Client: My target is a DUF3572 domain-containing protein from Devosia sp., possibly just one domain of it. Its sequence is: MQEKPFSSPDNAHQLHQGKILSEAGLGFLLNDPEELLRFMDISGYNPDSLRQALTSPELELAILSYFANNEPALLAMCANSGIKPSRFMSFVQNQGAGI

My starting design is this 90-residue minibinder: SLRNQVRSLSNLVSSIGSGKYTRRQLRILFEARVDAIQFLLRRRKRAIEAGEEDEEALAANGGEILTVEEVEELEREVESLVEEFERKMA

How does it sit on the target?

Consultant: The structures and binding outcomes here are all computed, and none is measured. The starting design is mainly helical, and the prediction gives it no reliable placement on the target. It serves as the current lead, and each replacement is made on the lead and compared with it.

Client: Does K20P favour or disfavour binding?

Consultant: It is predicted to disfavour binding. Binder Lys20 lies in a loop, where proline removes a positive charge and restricts the backbone. Neither version docks convincingly, so no contact explains the drop.

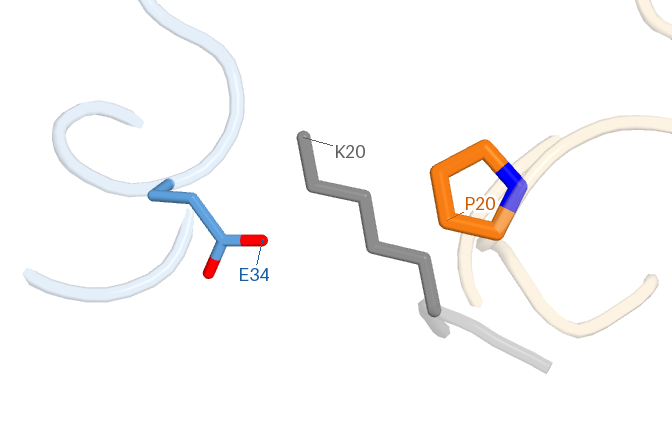
K20P near target Glu34, with the old side chain in gray, the new one in orange and target residues in blue. Only one of the repeated predictions is pictured each time, with dashes for its possible hydrogen bonds; some don't hold up in repeat predictions, and the text doesn't count them.

Client: Does F39D strengthen binding?

Consultant: No, predicted binding gets weaker. An aromatic ring in the binder's second helix gives way to a small acid, which is generally less suited to both packing and helix formation. The placement remains uncertain.

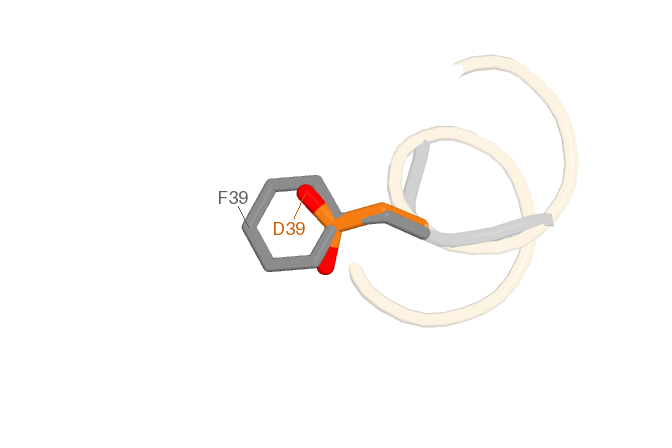
F39D, with the old binder overlaid on the new pose and no target residue close enough to draw.

Client: Does A36Y reduce the binder's hold?

Consultant: Yes, the modelled hold is reduced. Tyrosine needs much more room than binder Ala36 in the second helix, but without a dependable complex I cannot say whether crowding is the cause.

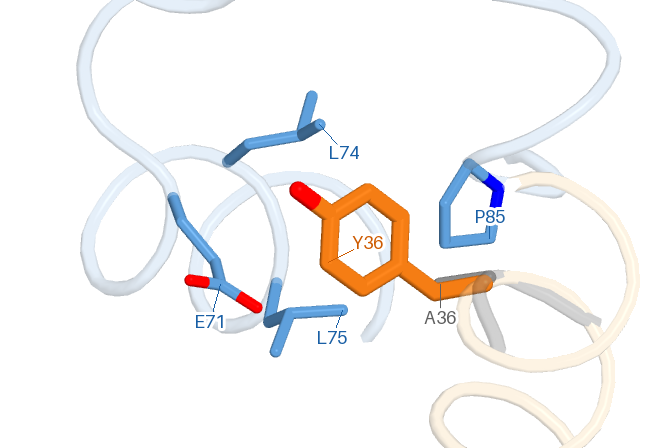
A36Y near target Glu71, Leu74, Leu75 and Pro85, with the old binder overlaid on the new pose.

Client: Does K20R make the binder stick better?

Consultant: No, predicted binding stays roughly where it is. Arginine preserves the positive charge in the binder's loop and leaves the docking unresolved. We keep the starting design.

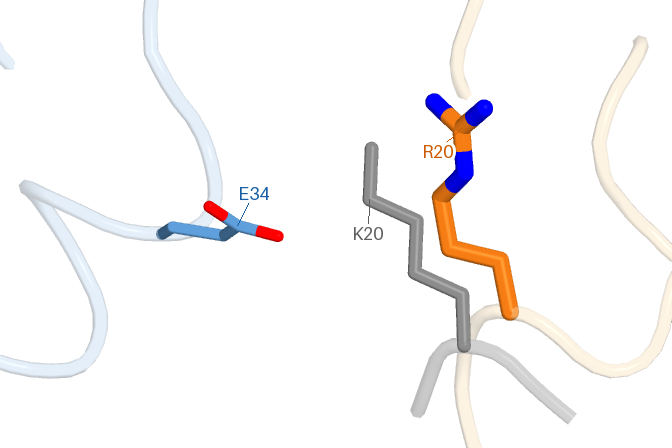
K20R near target Glu34.

Client: Would K20M disrupt binding?

Consultant: Yes, it is expected to, again with no clear placement. Methionine is about as long as lysine but uncharged. Since proline also loses ground and arginine does not, binder position 20 may prefer a positive charge.

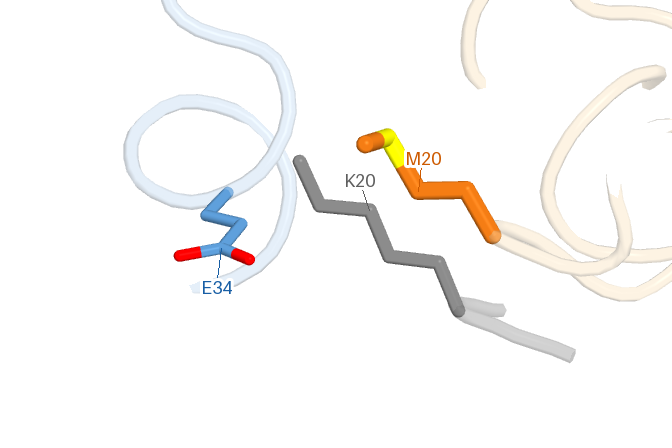
K20M near target Glu34.

Client: What is the effect of A32L on binding?

Consultant: The predicted effect is unfavourable. Leucine adds hydrophobic bulk to the binder's second helix, yet no trustworthy interface emerges to show why it does worse than alanine.

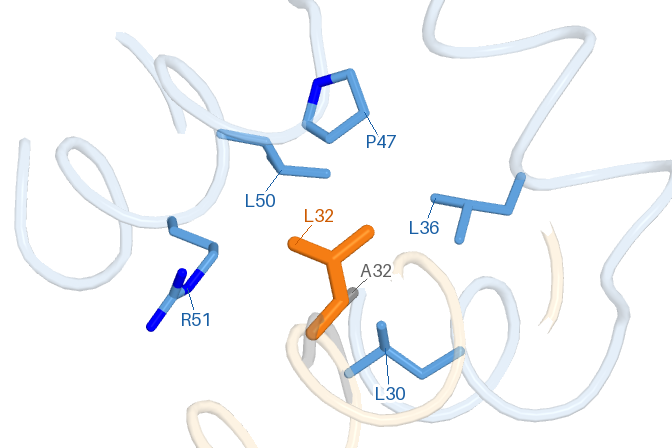
A32L near target Leu30, Leu36, Pro47, Leu50 and Arg51, with the old binder overlaid on the new pose.

Client: Is binding stronger with L29Y?

Consultant: No, it is computed to be weaker. Binder Leu29, also in the second helix, becomes a larger ring with a polar hydroxyl. Its partners on the target cannot be assigned in either version.

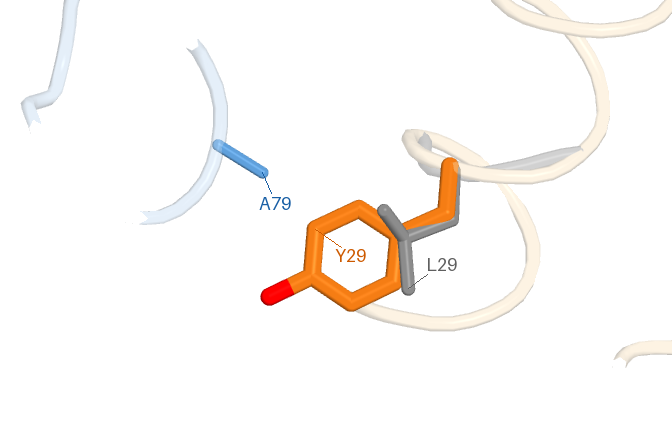
L29Y near target Ala79, with the old binder overlaid on the new pose.

Client: Does I37R loosen the hold?

Consultant: Yes, the predicted hold is looser. A long, charged side chain replaces hydrophobic Ile37 in the binder's second helix. That could disturb packing, though the docking is too uncertain to tell.

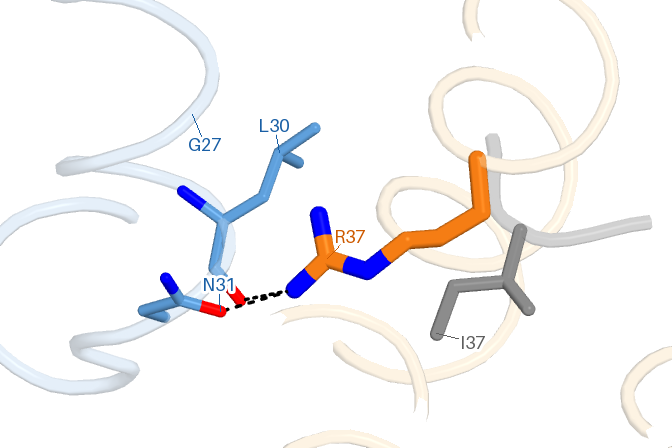
I37R near target Gly27, Leu30 and Asn31.

Client: Would R43Q improve binding?

Consultant: No, modelled binding is about level. Glutamine keeps this site in the binder's second helix polar while removing its charge. The binder still finds no definite position, and the lead is unchanged.

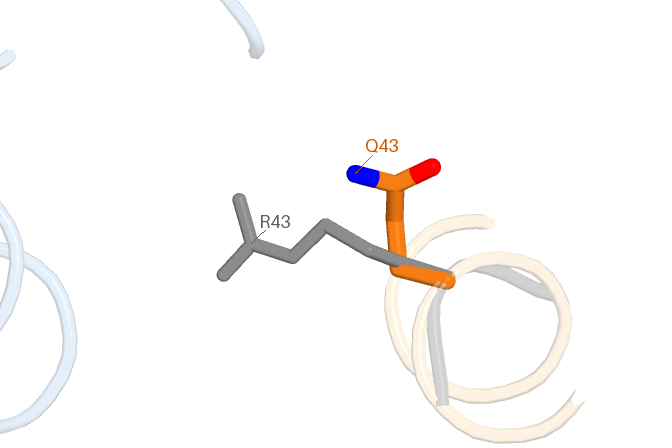
R43Q, with the old binder overlaid on the new pose and no target residue near enough to show.

Client: Does L29F interfere with binding?

Consultant: Yes, predicted binding suffers, and the placement stays unclear. Phenylalanine lacks tyrosine's hydroxyl, so the ring's size or shape is a likelier shared problem at binder position 29 than polarity.

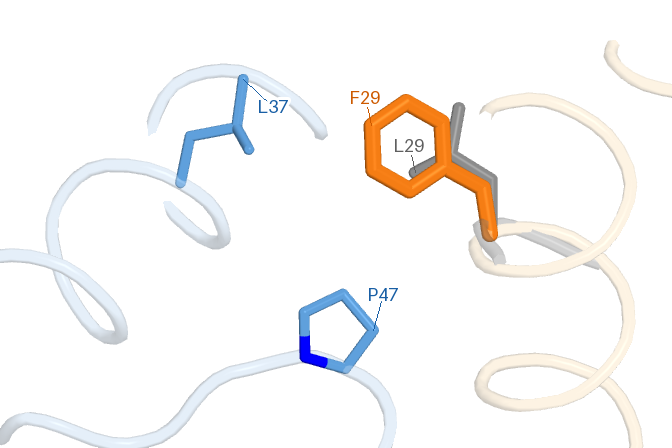
L29F near target Leu37 and Pro47, with the old binder overlaid on the new pose.

Client: Does L29W work for or against binding?

Consultant: Against it, in the prediction. Tryptophan is larger still and gives no reliable complex either. All three aromatics fall below leucine, which suggests that this binder position prefers a smaller, aliphatic side chain.

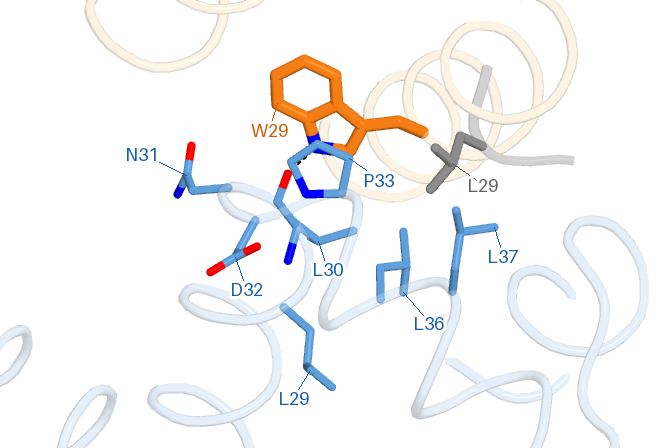
L29W near target Leu29, Leu30, Asn31, Asp32, Pro33, Leu36 and Leu37.

Client: Does F39W give stronger binding?

Consultant: No, expected binding is weaker, with no dependable contacts to explain it. Binder Phe39 outperforms both a small acid and a larger aromatic, so simply keeping a ring appears insufficient.

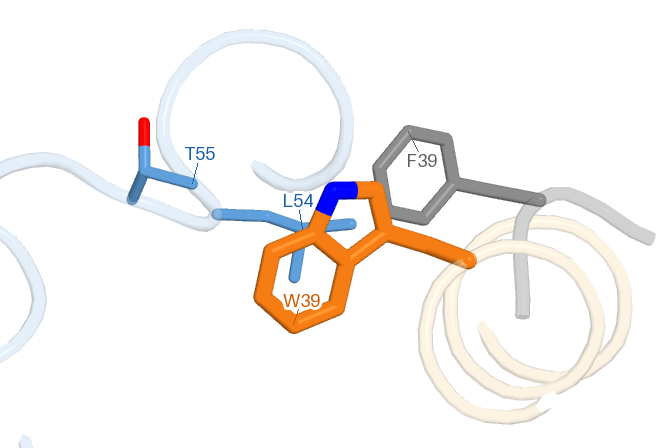
F39W near target Leu54 and Thr55.

Client: Does D35Y weaken the binder's grip?

Consultant: No, the predicted grip becomes far firmer. With Asp35 in its second helix, the binder has no settled placement. With Tyr35 it docks, and the ring rests against target Pro47 and Arg51. Aromatic rings pack well against proline and along arginine's side chain, so this probably supplies an anchor that a short acid cannot. The D35Y design becomes the current lead.

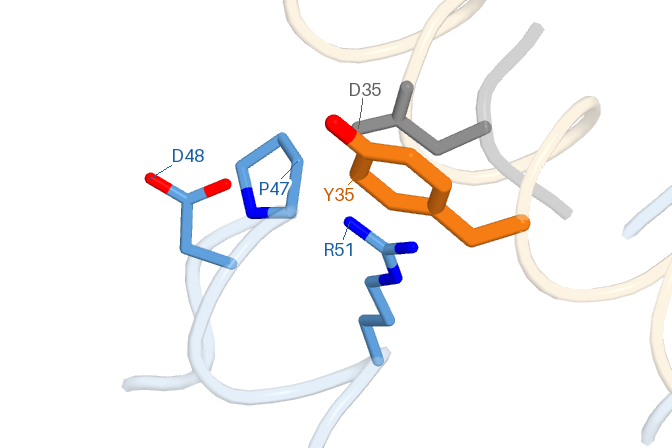
D35Y near target Pro47, Asp48 and Arg51.

Client: Does adding A57L help it stick?

Consultant: Yes, predicted binding improves. Ala57, in the binder's third helix, only grazes target Ile20. Leucine lies against Ile20, Lys19 and Glu23, presumably covering the isoleucine and the carbon stems of the two charged residues.

The gain comes despite binder Tyr21 losing its packing on target Pro33, and binder Arg43 approaching the like-charged target Lys19. The current lead is now D35Y+A57L.

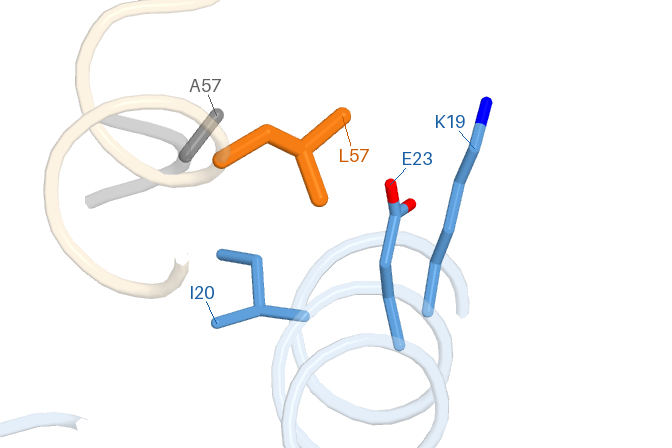
A57L near target Lys19, Ile20 and Glu23.

Client: Would R33M disturb binding?

Consultant: No, it enhances modelled binding. Arg33, in the binder's second helix, packs against target Leu30 and Leu36 and forms a hydrogen bond to the Leu30 backbone. Methionine gives up that bond, keeps both leucine contacts and adds target Pro33. A flexible, uncharged side chain likely suits this hydrophobic patch better.

Elsewhere, binder Ser8 gains a hydrogen bond to the target Leu30 backbone, and binder Ile28 meets target Pro47. Binder Tyr21 trades its hydrogen bond to target Glu34 for packing against it. R33M is carried forward.

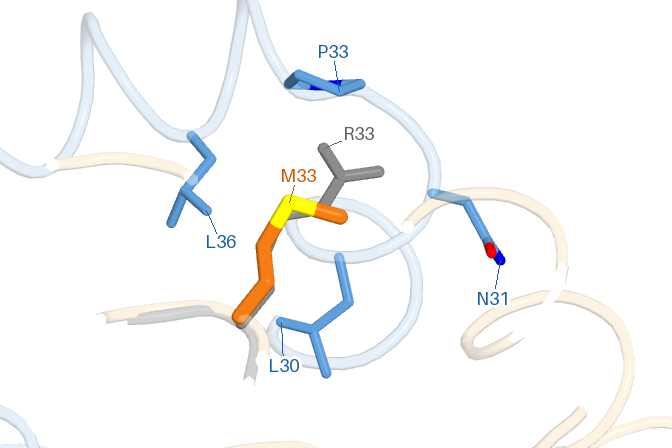
R33M near target Leu30, Asn31, Pro33 and Leu36.

Client: Is A60Q favourable or unfavourable?

Consultant: Neither, as predicted binding hardly moves. Ala60, in the binder's third helix, brushes target Ile20 and Ser81, while glutamine makes fuller contact with target Ile20 and Ile83. Placing a polar amide against hydrophobic residues may offset the added packing. The lead keeps alanine.

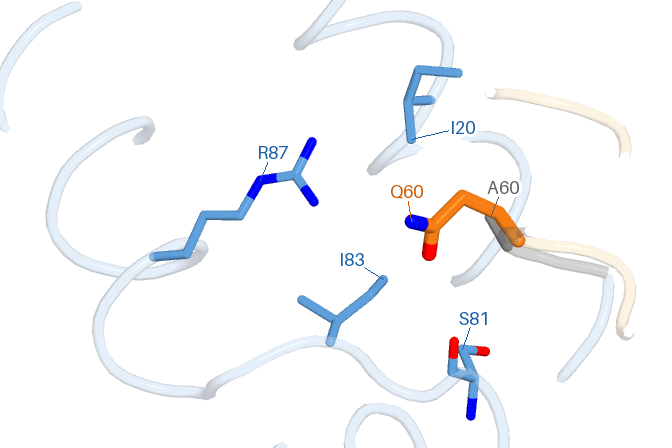
A60Q near target Ile20, Ser81, Ile83 and Arg87.

Client: On the current lead, does L29W strengthen binding?

Consultant: No, predicted binding is far weaker. Binder Leu29 nestles against target Pro33, Leu36 and Leu37. Tryptophan keeps those partners and adds a hydrogen bond to the Pro33 backbone, while binder Ile37 and Leu40 pick up target Leu30 and Glu23, respectively.

However, binder Gln5 loses its backbone hydrogen bond to target Asn31, binder Gln25 leaves target Leu37, and binder Met33 leaves target Pro33. I infer that the bulky ring displaces its neighbours, consistent with the earlier aromatics at this position. Leucine stays.

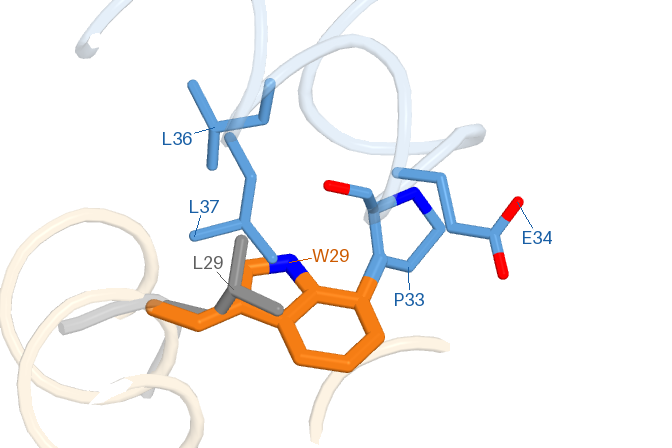
L29W near target Pro33, Glu34, Leu36 and Leu37.

Client: Does L40V lessen the hold?

Consultant: No, the computed hold is essentially unaffected. Leu40, in the binder's second helix, packs against target Leu26, whereas the shorter valine only skims Leu26 and Glu23. Binder Ile37 gains contact with target Leu30, which may compensate. The lead retains Leu40.

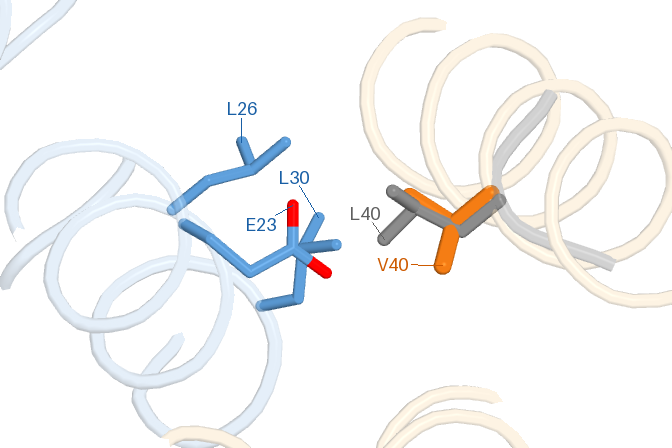
L40V near target Glu23, Leu26 and Leu30.

Client: Which design is best overall?

Consultant: The one carrying D35Y+A57L+R33M. It has a confidently modelled interface and is predicted to bind far better than the start. Its sequence is: SLRNQVRSLSNLVSSIGSGKYTRRQLRILFEAMVYAIQFLLRRRKRAIEAGEEDEELLAANGGEILTVEEVEELEREVESLVEEFERKMA

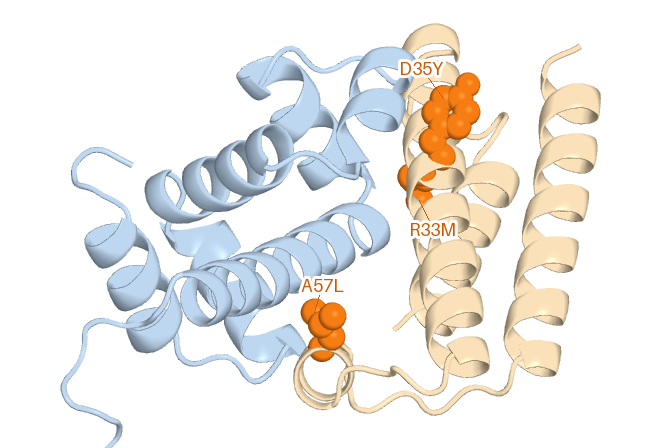
The whole final complex, with the target in pale blue, the binder in pale orange and the side chains that differ from the start as orange spheres.

Client: What does this target want from a binder?

Consultant: The predictions favour a helix laid along its largely hydrophobic face. Binder position 35 wants tyrosine against target Pro47 and Arg51. Leucine at binder position 29 and methionine at 33 cover the patch formed by target Leu30, Pro33, Leu36 and Leu37. Leucine at binder position 57 extends the packing to target Ile20 and Glu23.

In support, binder Ile28 and Ala32 meet target Met40, binder Ala36 meets target Leu30, and binder Phe39 lies on target Leu54 and Thr55. Salt bridges join binder Lys20 to target Glu34 and binder Arg43 to target Glu23, while binder Asp54 forms a hydrogen bond with target His16. These contacts describe the final model, and their individual contributions to it are not isolated.

The predictions argue most strongly against aspartate at binder position 35 and aromatic bulk at 29, especially tryptophan. Methionine is preferred to arginine at 33, while valine at 40 and glutamine at 60 offer no clear gain. More tentatively, because the evidence comes from designs with uncertain docking, the binder should keep a positive charge at 20, alanine at 32 and 36, isoleucine at 37 and phenylalanine at 39. Extra size appears useful where it reaches uncovered target surface without displacing neighbouring contacts.